The target is an HTH cro/C1-type domain-containing protein from Alphaproteobacteria. The site considered here is mostly helical, with a short strand and adjoining loops, and mixes charged and hydrophobic side chains.

Target sequence: MSKDEFRQLRANLGMSRIECAKYLGLSSAEDIILFENGTSDIKPEYTKILAVLDSKIETAVILEVDLFSQSAERNVILVRFLTDDEFALYEPEFFDELGSASVHGAFVRRTKRAIERIGGEVTVAYMDSEFYQTWLSVNDFDDSREIRVTWVRQQIRGLAK

Starting binder, a nanobody: QVQLQESGGGLVQAGGSLKLSCTASGLIISNIITGWFRQIARKKREFVASISGSSGRTNYLDSVKGRFIISRDDAKNTLYLQMNSLKPEDTAVYYCAALVRYSRSTNPEDYYYWGQGTQVTVSS

Here is the predicted structure of the unmutated complex.
Amino acid sequence: MSKDEFRQLRANLGMSRIECAKYLGLSSAEDIILFENGTSDIKPEYTKILAVLDSKIETAVILEVDLFSQSAERNVILVRFLTDDEFALYEPEFFDELGSASVHGAFVRRTKRAIERIGGEVTVAYMDSEFYQTWLSVNDFDDSREIRVTWVRQQIRGLAK
Amino acid sequence: QVQLQESGGGLVQAGGSLKLSCTASGLIISNIITGWFRQIARKKREFVASISGSSGRTNYLDSVKGRFIISRDDAKNTLYLQMNSLKPEDTAVYYCAALVRYSRSTNPEDYYYWGQGTQVTVSS
């Protein structure tokens, strides 16, 4: 893999150089800098590790696009998470697969692009756990993806005033 | 296009064993949560077992735990259900399924892709 291909793969995964080094079990972001400026050779084992994660994201994107294609809904709401703790709290099984909120952010961006290419509209909103949990309690709702989407839609209407 | 195809069903005596297979195309099953559900006539599909994508973490319906084993072969892109110590109440159509949204691996409404089903009949 070339230095430019490596840099692009890391960017497509939503990883900083620090995050990428940690993910690969390397000492520091300097190791990634040396790969991306061509000073150090990129071992195939590192590119394989990142390619597996990219394949997981692509599978998840394909599934979301297929769901959109079969739905009458033209405006999709995707929820992002600012921190790994929030991501793990709301999407524990997806967190097990992706490992970080930044990588989940790459999934969200790629899904948005893919849906927009086929004529959909996508709104991306960050979770606000304190506000959302209070809203759940006041309304006596249980957490679900559908309830998070409902919450986001109410926030958008409140802001549009 | 995503396809899931089950095989390995049939007639077996109580106490016997069967191994179900589900071959996937259009999906890499090691990238997602997959599972087995069963349907007894006119009832809702019941969760049987699931396996997580990369971690391989499994979950089972309490009544099959210790008797059924979910597994997969990533090279063949195939999901398995080894069913041991079969009882007449295990008689059902068995479906493999792939989870679209990573939220509730036991809930059939969260699975988008389904196989056609394979009949398992356990005689007394």

All structures and binding outcomes here are computed predictions, not measurements. Numbering is sequential along each chain and follows no antibody scheme. Each step mutates the incumbent, the best design so far.

## Step 1

Q: Does Y102M, in the binder's CDR3 loop, compromise recognition of the target?

A: Yes, predicted recognition suffers. A flexible thioether replaces an aromatic ring, but neither design can be placed reliably on the target, so contacts cannot explain the loss.

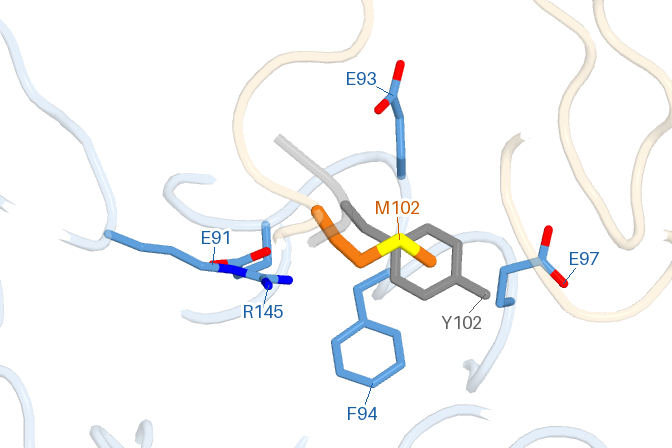
Y102M near target E91, F94 and R145, with the old side chain gray, the new one orange and target residues blue. Only one of the repeated predictions is pictured each time, with dashes for its possible hydrogen bonds; some don't hold up in repeat predictions, and the text doesn't count them.

## Step 2

Q: Should N31Y/S103N go into affinity maturation?

A: No; it seems to undermine predicted binding. CDR1 gains a bulky ring and CDR3 an amide. With the binding geometry uncertain, neither can be singled out.

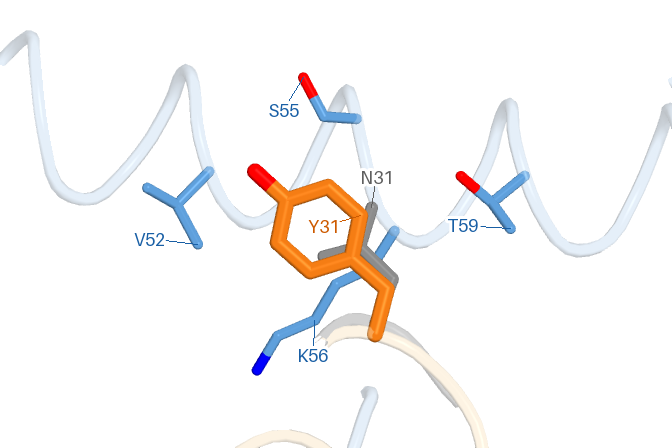
N31Y near target S55, K56 and T59.

## Step 3

Q: Is the S52N/Y112M version a better binder than the incumbent?

A: No, it is predicted to be poorer. The pair enlarges a polar CDR2 residue and removes a CDR3 ring, with no trustworthy contacts to interpret.

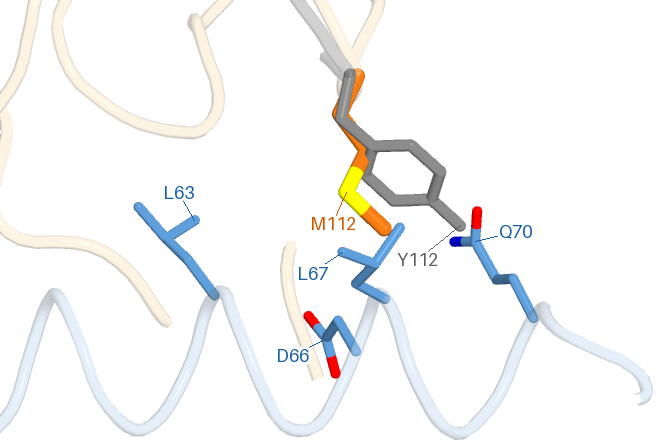
Y112M near target L63, D66, L67 and Q70.

## Step 4

Q: Does R57I/Y102N weaken binding?

A: Yes, it is expected to. CDR2 loses a positive charge and CDR3 trades a ring for a small amide. The binder's placement remains unresolved.

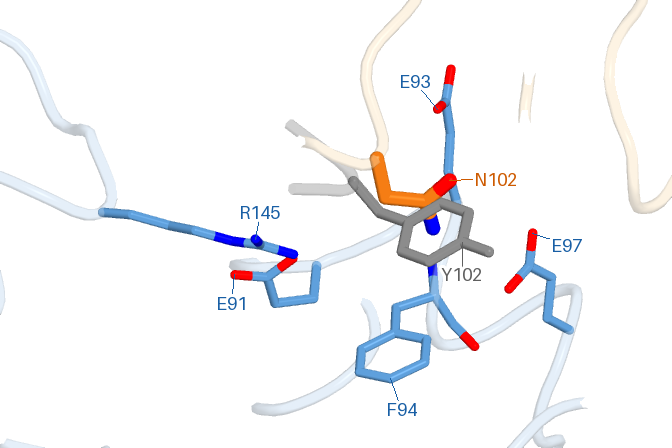
Y102N near target E93, F94 and E97.

## Step 5

Q: Does the I28L/S52G variant bind less or more avidly than the incumbent?

A: About equally, by prediction. Rebranching a CDR1 side chain and removing one from CDR2 leaves the geometry uncertain, and the starting design stays.

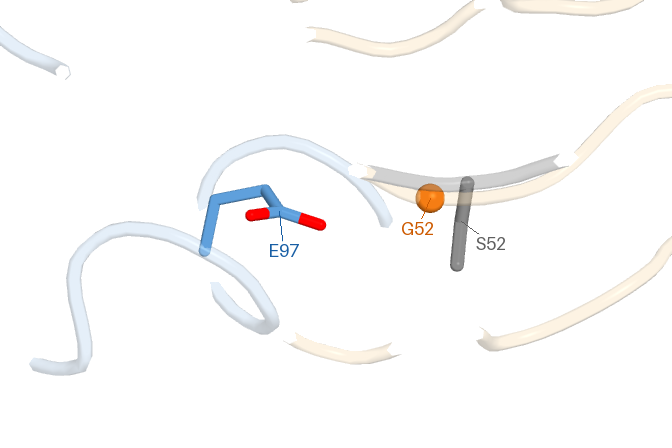
S52G near target E97.

## Step 6

Q: What happens to binding with T34V/Y102L?

A: Computed binding gets weaker. CDR1 and CDR3 each exchange a hydroxyl-bearing side chain for an aliphatic one; no dependable structure shows why that hurts.

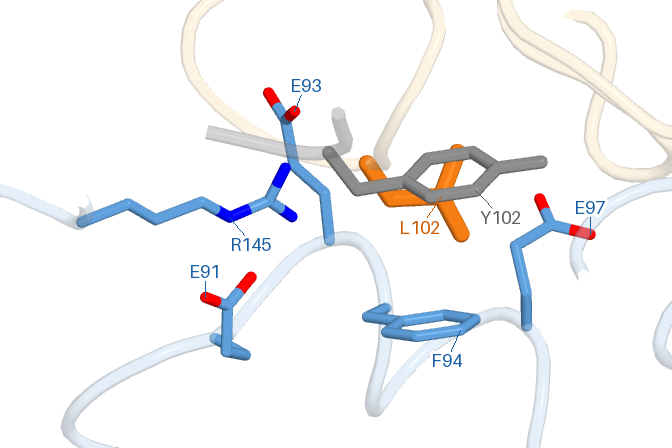
Y102L near target E91, F94 and R145.

## Step 7

Q: Does S30Y/N31E/R57Y compromise recognition?

A: Yes, modelled recognition is compromised. CDR1 and CDR2 each gain a ring and become more negative, but their contacts are too uncertain to suggest a cause.

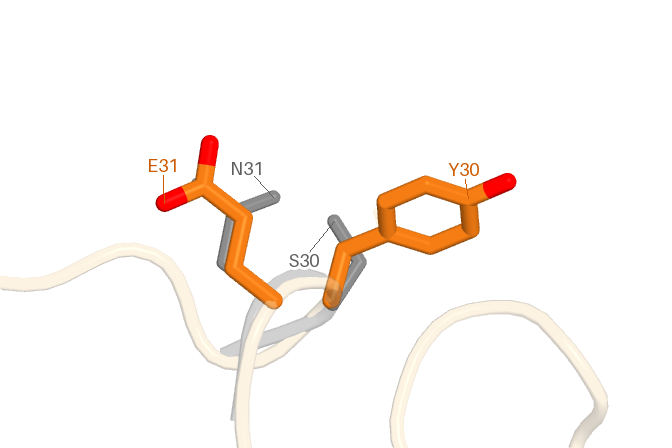
N31E and S30Y, with the old binder laid onto the new pose and no target residue close enough to draw.

## Step 8

Q: Should S54V be taken forward?

A: No; it appears to undermine computed binding. Valine removes a hydrogen-bonding hydroxyl from CDR2, though no partner can be assigned to it at this stage.

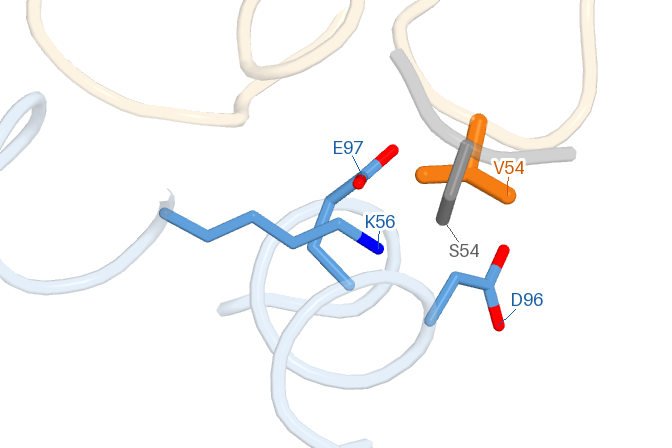
S54V near target K56, D96 and E97.

## Step 9

Q: Is I33R/Y111N a better binder than the incumbent?

A: Yes, it is predicted to be better, and it becomes the incumbent. The binder now has a credible placement, with R33 in CDR1 grazing target E97 and N111 in CDR3 just reaching target R145. Arginine plausibly suits an acidic neighbor better than isoleucine does, but such light contacts explain little, and either mutation could be responsible.

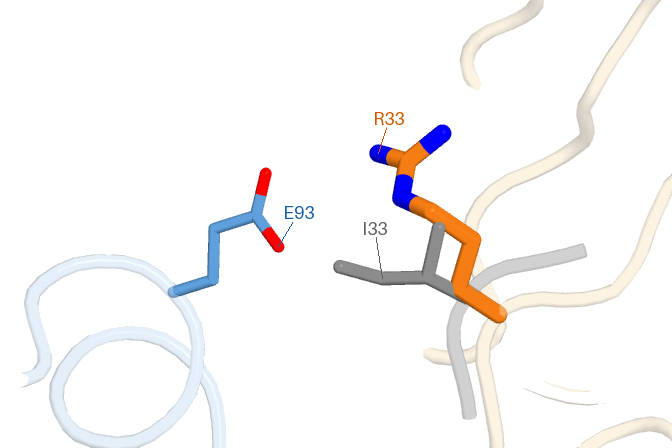
I33R near target E93.

## Step 10

Q: Does V100E/Y102I/T106H weaken binding?

A: Yes, predicted binding falls sharply. In the incumbent's CDR3, V100 rests against target E64 and L67, and T106 against target E146. Binder Y102 hydrogen-bonds to the backbone of target I77 and V79. The variant loses its reliable placement. Glutamate may repel target E64, and isoleucine lacks tyrosine's hydroxyl, but these effects cannot be separated.

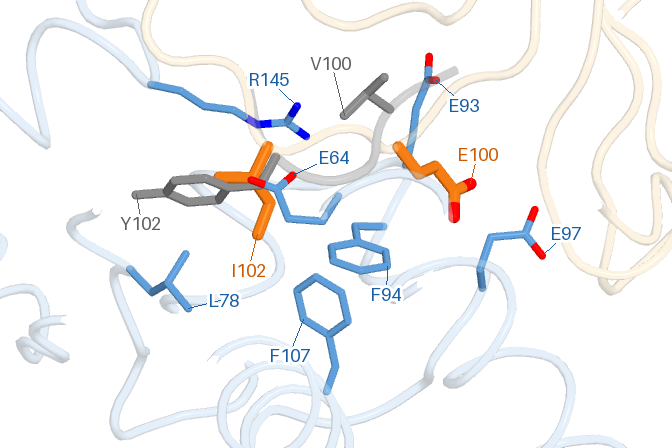
Y102I and V100E near target E64, L78, F107 and R145.

## Step 11

Q: Does Y102K bind less or more avidly than the incumbent?

A: Far less avidly, by prediction. Binder Y102 lies along target I77 and L78 and hydrogen-bonds to that strand, whereas the lysine variant has no convincing fit. A charged group is probably costly against this hydrophobic patch.

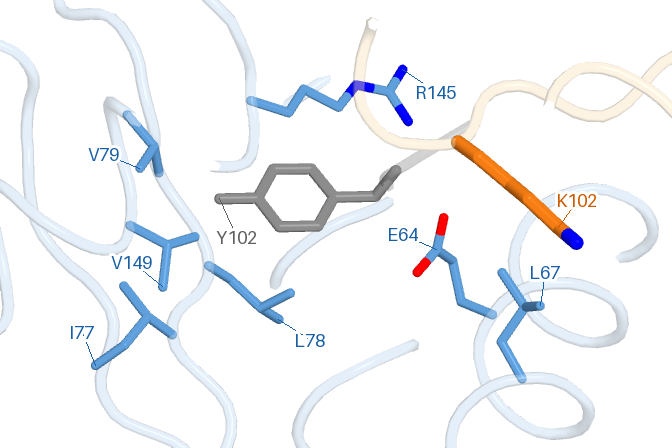
Y102K near target E64, I77, L78 and V79.

## Step 12

Q: What happens to binding with N31A/L99A/R104E?

A: Modelled binding gets much weaker. Beforehand, binder N31 hydrogen-bonds to target S55 and T59, while binder L99 only brushes the surface. Binder R104 leans on target F68 and bonds to the target E64 backbone. Afterward, placement is uncertain. Losing the amide's bonds or adding an acid near target E64 could each contribute.

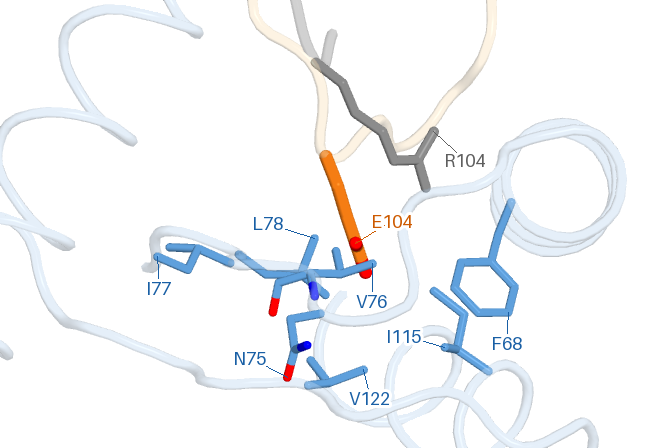
R104E, with the variant laid onto the earlier design's pose, near target F68, V76 and L78.

## Step 13

Q: Does R104M compromise recognition?

A: No, predicted recognition is essentially unaffected, and the incumbent stays. Methionine gives up the bond to the target E64 backbone but keeps contact with target F68 and reaches E73 and V76. Elsewhere, binder R33 gains salt bridges to target D96 and E97, while binder R101 approaches the like-charged target R145. Gains and losses may cancel.

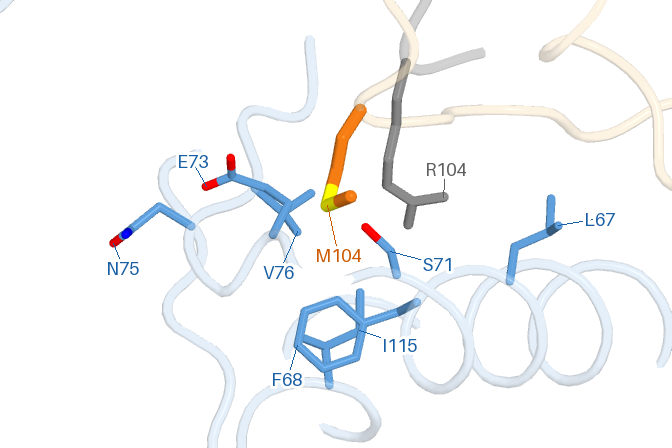
R104M near target F68, E73 and V76.

## Step 14

Q: Should G53S go into affinity maturation?

A: Yes; it seems to boost predicted binding greatly, and it is kept. In CDR2, glycine skims target E97, and serine skims both target K56 and E97. That small difference does not explain so large a gain. Serine might steady the loop, since it allows less backbone freedom.

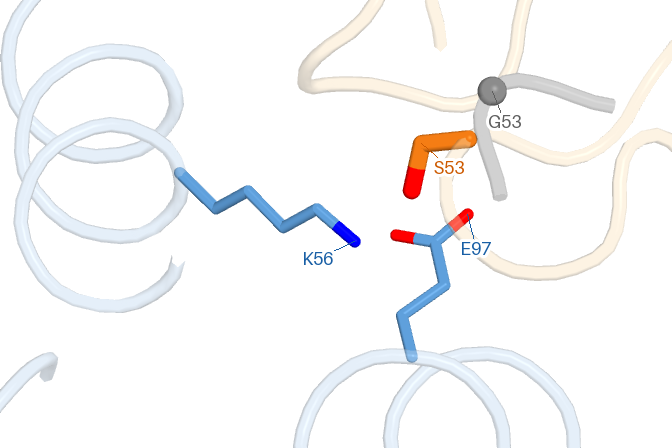
G53S near target K56 and E97.

## Step 15

Q: Is the S54N/S103T version a better binder than the incumbent?

A: No, it is predicted to be poorer. Binder N54 retains serine's hydrogen bond to target K56 and adds one to the target D96 backbone. Binder T103 presses against target R145 and E146, where serine only grazed R145. The added contacts leave the decline unexplained.

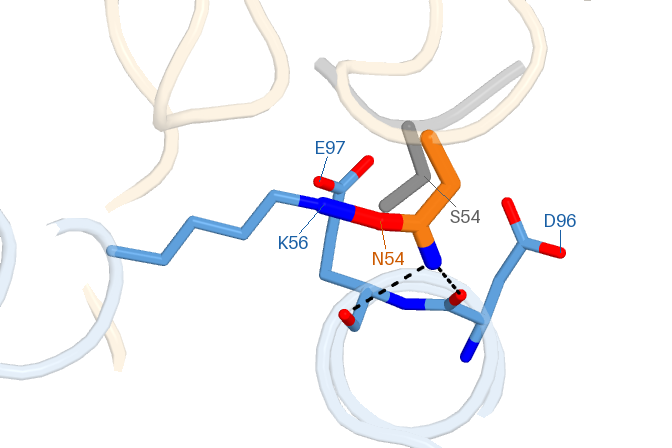
S54N near target K56, D96 and E97.

## Step 16

Q: Does V100S/Y102M/S103Y weaken binding?

A: No, it strengthens predicted binding, and all three CDR3 mutations are kept. Binder S100 trades valine's contact with target L67 for a hydrogen bond to target E64. Binder M102 sits against target E64 and L78, as tyrosine did, but its backbone bond switches from target E64 to R145. Where binder S103 made little contact, Y103 nestles among target V79, E91, R145 and R148, hydrogen-bonding to E91 and R148.

The new ring is a plausible contributor, though its effect is not isolated. Y102M alone hurt the starting design, so its value may depend on the surrounding sequence.

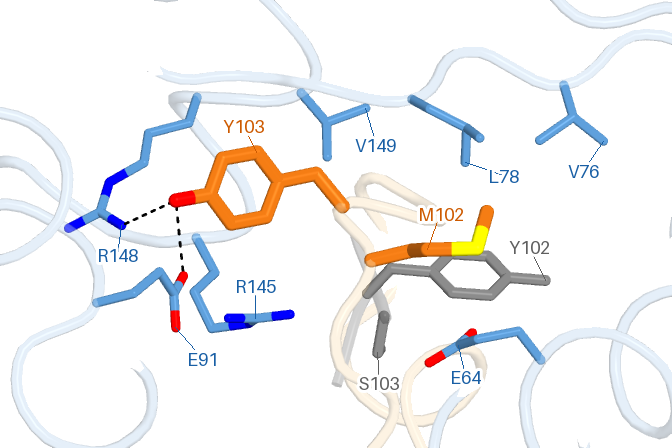
Y102M and S103Y near target E64, L78, E91 and R148.

## Step 17

Q: Does L27T/S53D/R101N bind less or more avidly than the incumbent?

A: Much less avidly, as computed. Binder T27 loses most of leucine's contact with target T59. Binder D53 puts a negative charge beside target E97, to which the incumbent's serine hydrogen-bonds. Binder N101 still meets target F94 and F107 but lacks arginine's salt bridges to target E93 and E97. Poorer charge matching is a likely cause, though other contacts also vanish, including that of binder I32 with target L63.

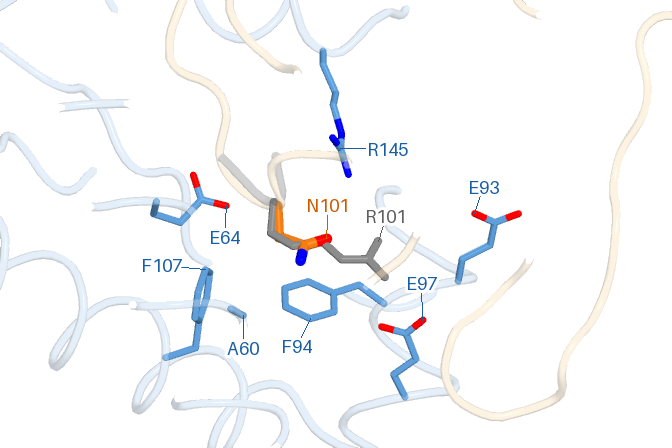
R101N near target E93, F94, E97 and F107.

## Step 18

Q: What happens to binding with R33A/R101M?

A: Predicted binding is roughly unchanged, so the incumbent stays. Both arginines' salt bridges disappear, but binder A33 bonds through its backbone to target E97, and M101 lies against target F94, E97, L98 and F107. Binder S53 and S54 also gain hydrogen bonds. These changes may compensate, suggesting that the salt bridges are replaceable.

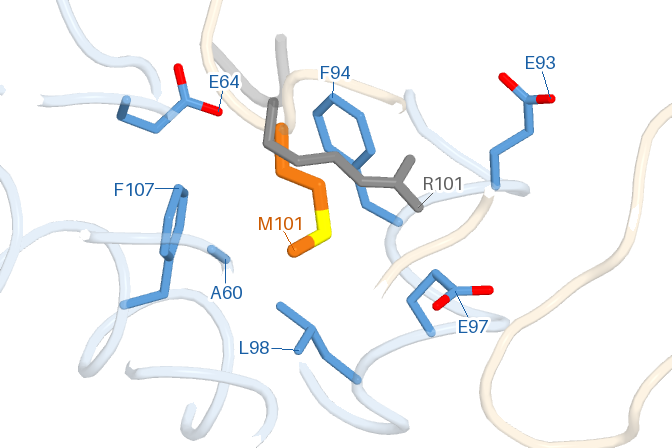
R101M near target F94, E97, L98 and F107.

## What the target wants

The best design comes from step 16 and carries I33R/G53S/V100S/Y102M/S103Y/Y111N. It is predicted to bind far better than the start, with a confidently modelled interface.

Final sequence: QVQLQESGGGLVQAGGSLKLSCTASGLIISNIRTGWFRQIARKKREFVASISSSSGRTNYLDSVKGRFIISRDDAKNTLYLQMNSLKPEDTAVYYCAALSRMYRSTNPEDNYYWGQGTQVTVSS

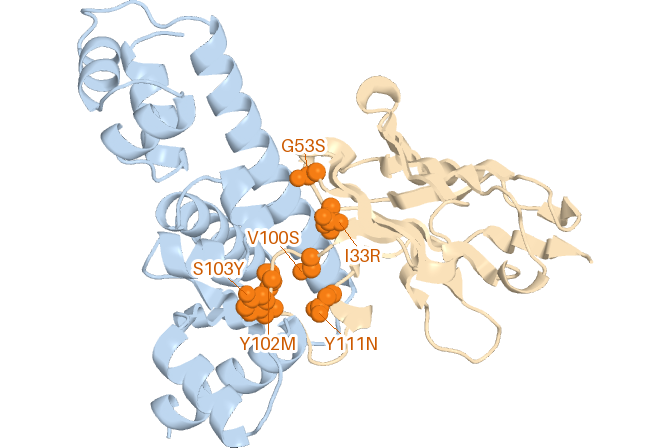
The whole final complex, with the target pale blue, the binder pale orange and side chains that differ from the start as orange spheres.

The predictions favor an interface centered on binder CDR3: a small hydrogen-bonding residue at 100 facing target E64, a long arginine or methionine at 101 against target F94 and F107, an uncharged, largely hydrophobic residue at 102 on target L78, and tyrosine at 103 reaching target E91 and R148. Binder R104 pairs with target E64, although methionine was tolerated earlier, and binder Y113 covers target L63 and L67.

Around this core, they favor keeping binder L27 and N31 against target T59, with serines at 53 and 54 beside target E97 and K56. They disfavor lysine at binder position 102. Acids at 53, 100 and 104 also look best avoided, though that evidence comes only from combined mutations.